The starting design was an antibody Fv set against a largely helical surface of tubulin-specific chaperone A from Tilletia, possibly just one domain of that protein.

Target: MPQPRTLEARFDVLKTDLARLLASKDHFEEVIANVRGQIQRITNGRTLAELSAEEDQLVLSLWDYTYEIGDIIEEIEQAIQSLQ

Starting design: VH: DVQLQESGPSLVKPSQTLSLTCSVTGDVYPFDEWSWIRKFPGNRLEYMGYVDYDGDTYYNPSLKSRISITRDTSKNQYYLDLNSVTTEDTATYYCANLWYKYWGQGTLVTVSA VL: DIVLTQSPATLSVTPGNSVSLSCRASQSVRNQVHWYQQKSHESPRLLIKAASRLSSGIPSRFSGSGSGTDFTLSINSVETEDFGMYFCQQVAQLPYTFGGGTKLEIK

Backbone model:
């Protein structure tokens, strides 16, 4: 006899994993949005030459942070594709 | 998958307003910053500006008095208006999002009498 | 505006050989340069972020280096699908600007 509940249980786990990955991706996208907003507020339309040394270092650190989070998002996207 | 699709007229007469829509579809949470970029004949690319999730905008000073970028977050649509166009505004127009990882396929707009 | 100058304008290469493409900025952009590939009738494809960070899904034969004003995109063992246009972009300050492009073509 087939084991429909075993197959159904496996499918439900995959649905749950997909939902968790999508929620995690949304969270990290919001983090990047907030960090880019901070960068824009610090720079305030000025050129790089107009930033103080402290402002310049902060902006570069925040840019690096967005790239690190971006890499995490890309890994989550790959995991989502593997489940579909 | 996230898909960006530009839509609007392919032909606009000089002095008119060029209006384009970027429609974002797919299972991806909307990003906070949506950009318009155009590519002229001869492969020159120009960053036009953005609108972010808070509704704040940036416009390239070269276009400042002619450009407007707006949004309707309930529809996941983002709009470009470019006023008083000339033949020099003939280009392929792209919308793009964070990291420019997602680009629309582009729409060619020709400005001609 | 920050001007990005790409050279050479056209680069002819036999598949299997390696190439380097140059992008030079008119002032320091720290490491804030992206590299794109664009094939005919396609949208730009992000290859490299922040001078040297390989974008997800991009083959490891692509690499980037440089900081300040001089940047290089390298392609080790060029494959036939690599032919097309390559653009650099600075994202250090608004307005963001692009280089004029390098056409990579089969020799």
């Amino acid at each position: 006899m087939p084991q429909p509940r075993t197959l159904e249980a496996r499918f439900d786990v995959l649905k749950t994993d997909l939902a968790r990955l999508l929620a995690s991706k949304d969270h990290f996208e919001e983090v990047i949005a907030n960090v880019r907003g901070q960068i824009q507020r610090i720079t305030n339309g000025r050129t790089l030459a107009e930033l103080s040394a402290e402002e310049d270092q902060l902006v570069l650190s925040l840019w690096d942070y967005t790239y690190e989070i971006g890499d995490i998002i890309e890994e989550i996207e790959q995991a989502i594709q593997s489940l579909q | 998958d996230v898909q960006l699709q530009e839509s609007g007229p392919s032909l606009v007469k000089p002095s008119q307003t060029l209006s384009l829509t970027c429609s974002v579809t797919g299972d991806v949470y909307p990003f906070d910053e949506w950009s318009w970029i155009r590519k002229f004949p001869g492969n020159r690319l120009e960053y036009m500006g953005y609108v972010d999730y808070d509704g704040d905008t940036y416009y390239n000073p070269s276009l400042k008095s002619r450009i407007s970028i707006t949004r309707d977050t309930s529809k996941n649509q983002y709009y470009l208006d470019l006023n008083s166009v000339t033949t020099e505004d003939t280009a392929t127009y792209y919308c793009a999002n964070l990291w420019y990882k997602y680009w629309g396929q582009g729409t060619l707009v020709t400005v001609s009498a | 505006d920050i001007v990005l100058t790409q050279s050479p304008a056209t680069l002819s290469v036999t598949p299997g050989n390696s190439v380097s493409l140059s992008c030079r900025a008119s002032q320091s952009v720290r490491n804030q340069v992206h590299w794109y590939q664009q094939k005919s009738h396609e949208s730009p494809r992000l290859l490299i972020k922040a001078a040297s960070r390989l974008s997800s899904g991009i083959p490891s034969r692509f690499s980037g280096s440089g900081s300040g004003t001089d940047f290089t995109l390298s392609i080790n063992s060029v494959e036939t699908e690599d032919f097309g246009m390559y653009f650099c972009q600075q994202v250090a300050q608004l307005p963001y600007t692009f280089g004029g492009g390098t056409k990579l073509e089969i020799k």

Every structure and binding effect described here was predicted by computation, not measured. Numbering runs sequentially along each chain rather than by an antibody scheme.

Light Gln32, His34, Ala50 and Arg53 gathered around the target's Tyr67, while light Arg30, Lys49 and Arg53 formed salt bridges to nearby carboxylates. Heavy Trp99 lay against the target's Ile32 and Thr66, heavy Glu33 paired with its Arg36, and heavy Tyr50 hydrogen-bonded to its Gln40.

## Round 1

Light A50L, in CDR-L2, greatly reduced predicted binding. The alanine had packed against the target's Tyr67, and the leucine variant could not be placed reliably. There was probably too little room beside the ring for a branched side chain.

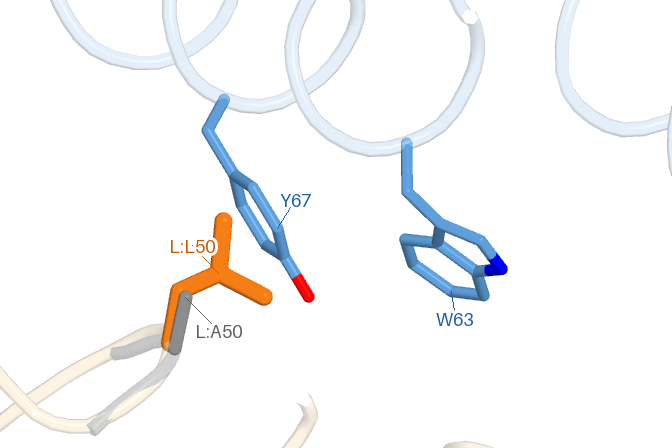
Light A50L overlaid on the earlier pose near the target's Trp63 and Tyr67, with the old side chain gray, the new one orange and target residues blue. The close-ups each come from a single predicted structure, whose polar contacts are dashed; the text counts only contacts that most of the models share.

## Round 2

Heavy E33Y in CDR-H1 and light K49N in the framework had a strongly negative predicted effect. The glutamate had paired with the target's Arg36, and the lysine with its Asp71 and Glu74. No convincing pose emerged. Neutral replacements cannot form those salt bridges, and either loss could have been responsible.

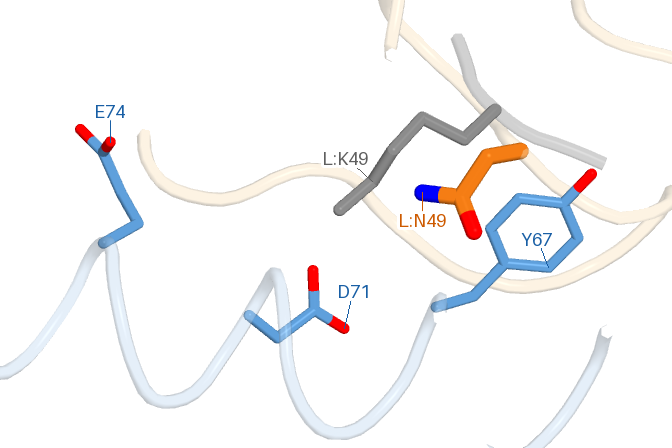
Light K49N with the target's Tyr67, Asp71 and Glu74.

## Round 3

Combining heavy Y102F in CDR-H3 with light K49N was predicted to diminish binding sharply. The pose was again uncertain. The tyrosine had only grazed the target's Glu77, so suspicion fell on losing the lysine's charge beside its Asp71 and Glu74, although K49N was never tested alone.

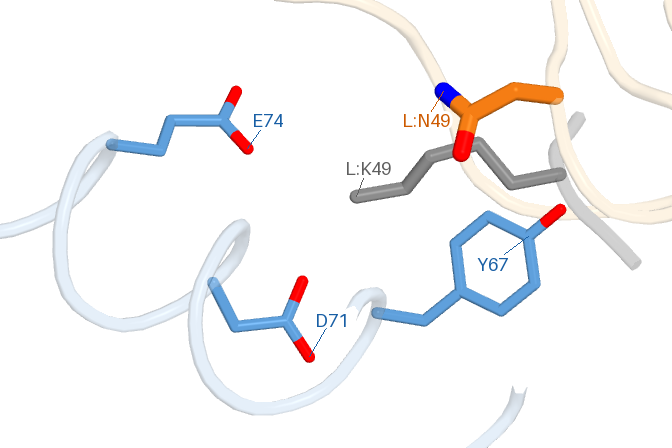
Light K49N beside the target's Asp71, Glu74 and Tyr67.

## Round 4

With heavy K101L in CDR-H3 and light A92V in CDR-L3, predicted binding was much reduced. The lysine had brushed the target's Glu74 and the alanine its Leu48. Such faint contacts, with no dependable new pose, explained little. Lost charge near an acidic patch and added bulk were both plausible causes.

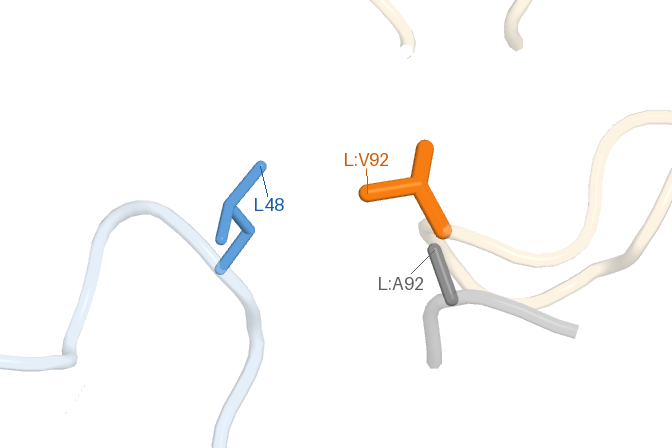
Light A92V next to the target's Leu48.

## Round 5

Light S56N in CDR-L2, together with light A92S, reduced predicted binding. Like the serine before it, the asparagine packed on the target's Glu74, made a backbone hydrogen bond to it, and hydrogen-bonded to its Gln78. Light Ser92 met the target's Trp63. Heavy Tyr100 gained contact with the target's Ile73, while heavy Trp99 left its Ile32. These shifts offered no clear explanation.

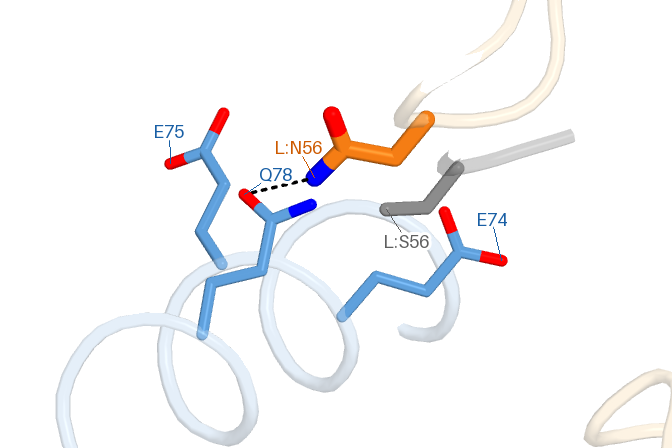
Light S56N with the target's Glu74, Glu75 and Gln78.

## Round 6

Heavy D32T, in CDR-H1, left predicted binding essentially unchanged. Neither side chain touched the target consistently. Heavy Tyr50 lost its hydrogen bond to the target's Gln40 and heavy Trp99 its packing on the target's Ile32, apparently at little cost.

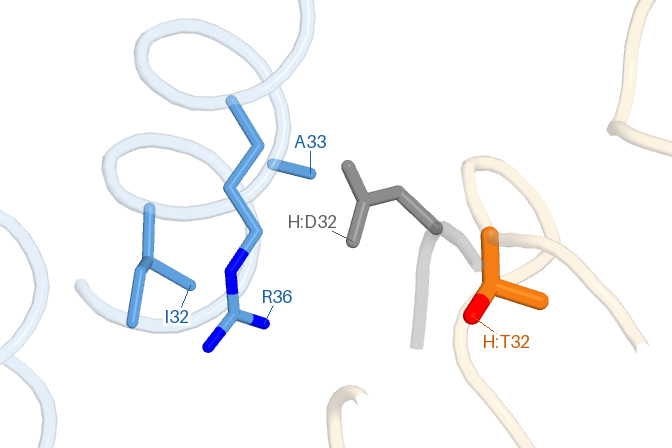
Heavy D32T near the target's Ile32, Ala33 and Arg36.

## Round 7

The predicted effect of heavy Y102N with light A92K was strongly negative. The original residues had lightly touched the target's Glu77 and Leu48, respectively, and the variant had no trustworthy pose. A long, charged lysine may have fitted poorly beside that leucine, but the substitutions could not be separated.

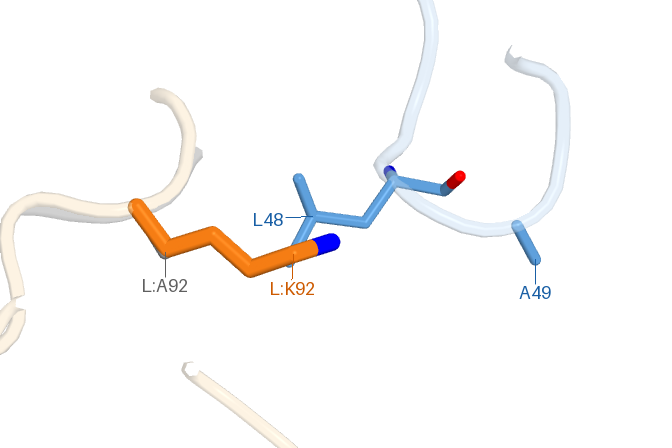
Light A92K overlaid on the earlier pose, near the target's Leu48 and Ala49.

## Round 8

Light R30Y in CDR-L1 and light S56G made no appreciable difference to predicted binding. The arginine had paired with the target's Asp56 and packed on its Leu60. Tyrosine hydrogen-bonded to that aspartate and spread across the target's Leu48, Leu60 and Trp63, a surface suited to an aromatic ring. Glycine lost the serine's hydrogen bonds and scarcely reached the target's Glu74. A gain may have offset a loss; neither substitution was kept.

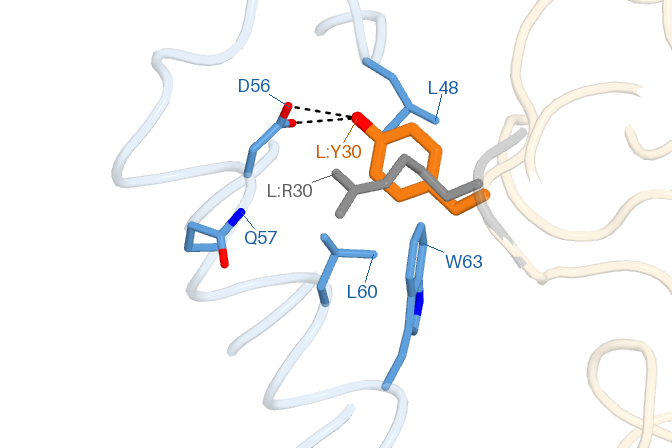
Light R30Y among the target's Leu48, Asp56, Gln57, Leu60 and Trp63.

## Round 9

Light R53K, in CDR-L2, was predicted to diminish binding. Arginine had lain against the target's Tyr67 while bridging to its Glu68 and Asp71; the lysine variant's placement was uncertain. Since the charge was preserved, the flat guanidinium group, able to lie on a ring and donate hydrogen bonds, probably mattered.

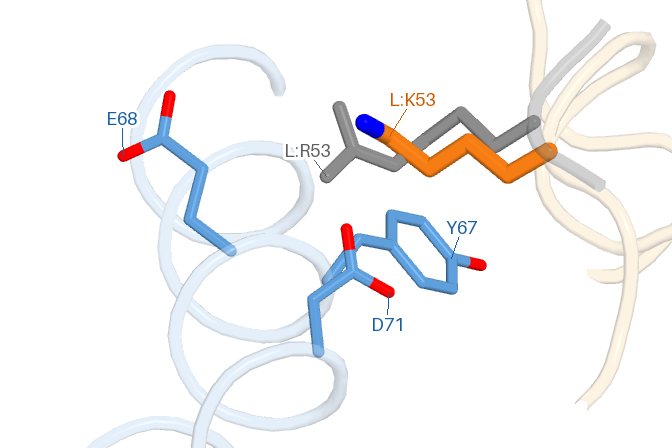
Light R53K with the target's Tyr67, Glu68 and Asp71.

## Round 10

Predicted binding was greatly reduced by light R53L. No reliable pose was found. Leucine offered neither the arginine's flat face for the target's Tyr67 nor a charge for its Glu68 and Asp71, which may explain why it fared worse than lysine.

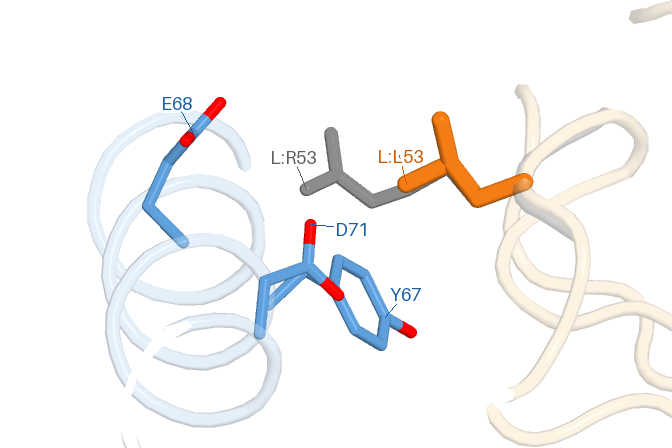
Light R53L overlaid on the earlier pose, beside the target's Tyr67, Glu68 and Asp71.

## Round 11

Light S56R improved predicted binding and became the running best. Arginine retained the packing and backbone hydrogen bond with the target's Glu74, and exchanged the hydrogen bond to its Gln78 for a salt bridge to its Glu75. A long, positive side chain plausibly suited this acidic stretch of helix.

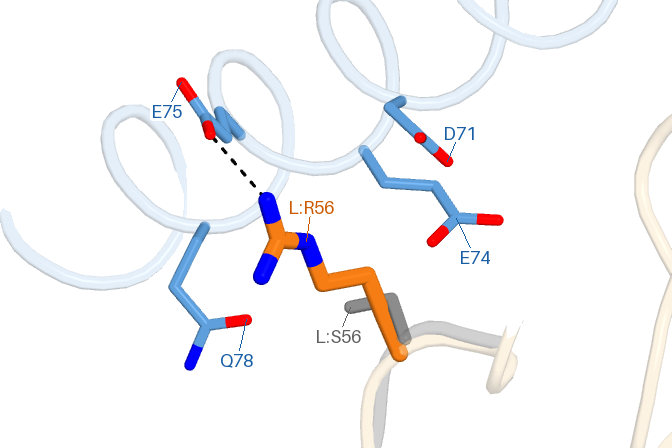
Light S56R with the target's Asp71, Glu74, Glu75 and Gln78.

## Round 12

Heavy Y29S, in CDR-H1, was predicted to boost binding and joined light S56R in the running best. Tyrosine had simply packed on the target's Glu29; serine added a hydrogen bond, perhaps because its hydroxyl sat at a better distance. Heavy Trp99 regained packing on the target's Thr66, though light Lys49 lost its salt bridge to the target's Asp71.

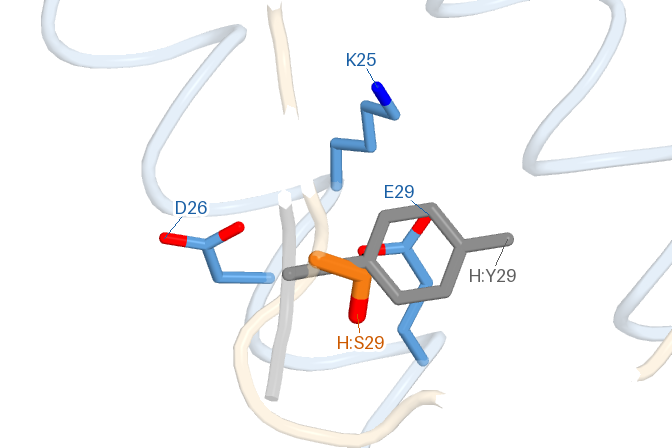
Heavy Y29S near the target's Lys25, Asp26 and Glu29.

## Round 13

Light R56S with light A92L had a large negative predicted effect. In the running best, the arginine rested on the target's Glu74 and Gln78, and the alanine on its Trp63. The variant lacked a credible pose. Restoring serine presumably gave back the earlier gain, but the starting design had docked with serine there, so crowding by leucine may also have contributed.

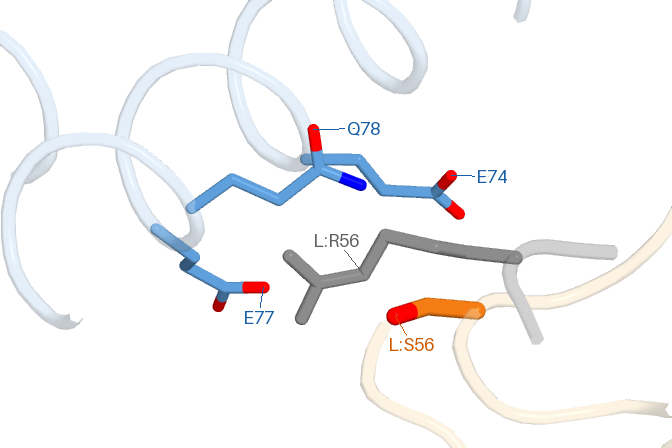
Light R56S with the target's Glu74, Glu77 and Gln78.

## Round 14

Predicted binding was about the same with heavy F31Y, in CDR-H1, and it was not kept. Tyrosine preserved the phenylalanine's packing on the target's Glu29 and Glu30, reached its Ala33, and hydrogen-bonded to its Glu30. That bond may have done little more than replace one to water.

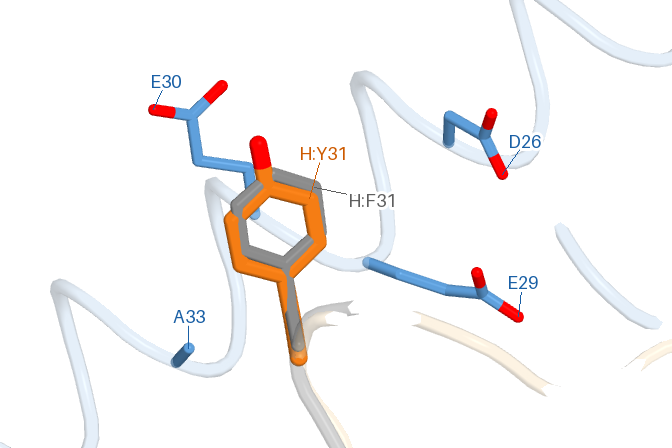
Heavy F31Y with the target's Asp26, Glu29, Glu30 and Ala33.

## Round 15

Heavy F31G was predicted to diminish binding severely. The packing on the target's Glu29 and Glu30 disappeared, leaving glancing contact with its Ala33 and Arg36. Heavy Tyr53 also left the target's Ala33, although light Lys49 recovered its salt bridge to the target's Asp71. The ring probably both covered the helix and supported neighbouring loops.

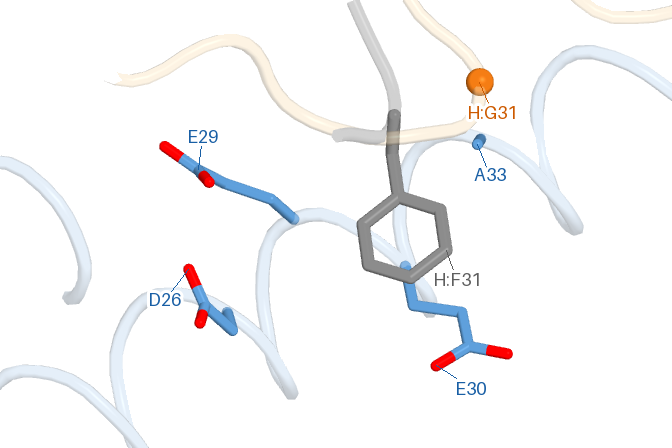
Heavy F31G near the target's Asp26, Glu29, Glu30 and Ala33.

## Round 16

Heavy Y102R with light N31R, in CDR-L1, had a positive predicted effect, and both entered the running best. The old residues had skimmed the target's Glu77 and Trp63, respectively, yet neither arginine made a lasting contact. Light Arg56 gained a hydrogen bond to the target's Gln78, while heavy Ser29 lost packing on its Glu29. These contacts hardly explained the gain; longer-range attraction to the acidic surface was one possibility.

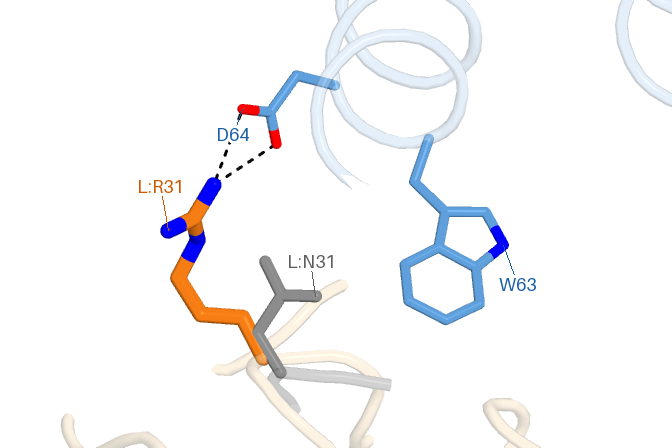
Light N31R near the target's Trp63 and Asp64.

## Round 17

Heavy F31Y, tried on this new background, left predicted binding about level and was not kept. The ring still packed on the target's Glu29 and Glu30 and now reached its Asp26, while light Arg56 lost its hydrogen bond to the target's Gln78. The hydroxyl again seemed to offer no advantage.

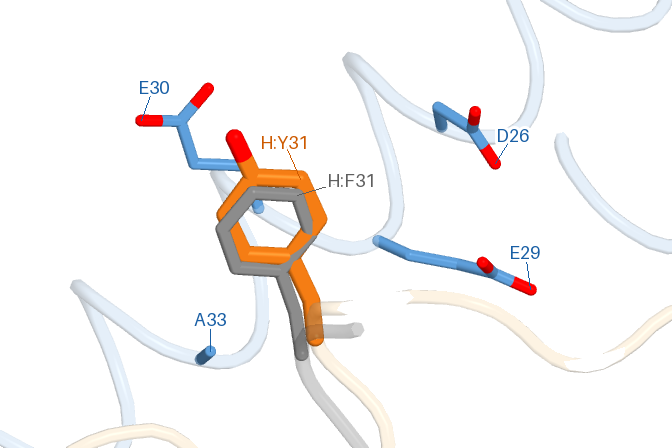
Heavy F31Y beside the target's Asp26, Glu29, Glu30 and Ala33.

## The final design

The best design overall came from round 16 and carried heavy Y29S and Y102R with light N31R and S56R. Its predicted binding was greatly improved over the start, with moderate confidence in the modelled interface.

Final design: VH: DVQLQESGPSLVKPSQTLSLTCSVTGDVSPFDEWSWIRKFPGNRLEYMGYVDYDGDTYYNPSLKSRISITRDTSKNQYYLDLNSVTTEDTATYYCANLWYKRWGQGTLVTVSA VL: DIVLTQSPATLSVTPGNSVSLSCRASQSVRRQVHWYQQKSHESPRLLIKAASRLSRGIPSRFSGSGSGTDFTLSINSVETEDFGMYFCQQVAQLPYTFGGGTKLEIK

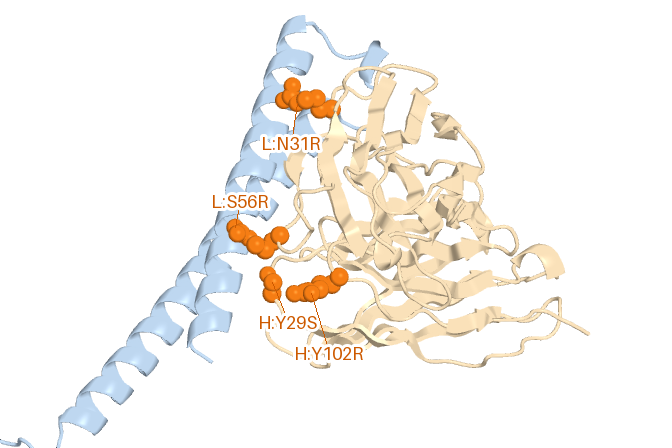
The final complex, with the target pale blue, the binder pale orange and side chains that differ from the start as orange spheres.

## What this target wants

The predictions favored a close fit around the target's Tyr67, with a small residue at light 50 and arginine at light 53. Light Gln32, light His34 and heavy Trp99 completed that packing, though they were never varied. Along the acidic stretch from the target's Asp71 to Glu77, they favored positive side chains: arginine at light 56 and, on less direct evidence, lysine at light 49 and heavy 101. Arginines at heavy 102 and light 31 were favored as a pair.

Against the target's Glu29 and Glu30, the predictions preferred serine to tyrosine at heavy 29, and an aromatic ring at heavy 31. The final model also retained salt bridges from heavy Glu33 to the target's Arg36 and from light Arg30 to its Asp56.

They argued against enlarging light Ala50, replacing light Arg53 even with lysine, or removing the ring at heavy 31. Light Lys49 and Ala92 also looked best left alone: every variant that changed either reduced predicted binding, though always alongside another substitution.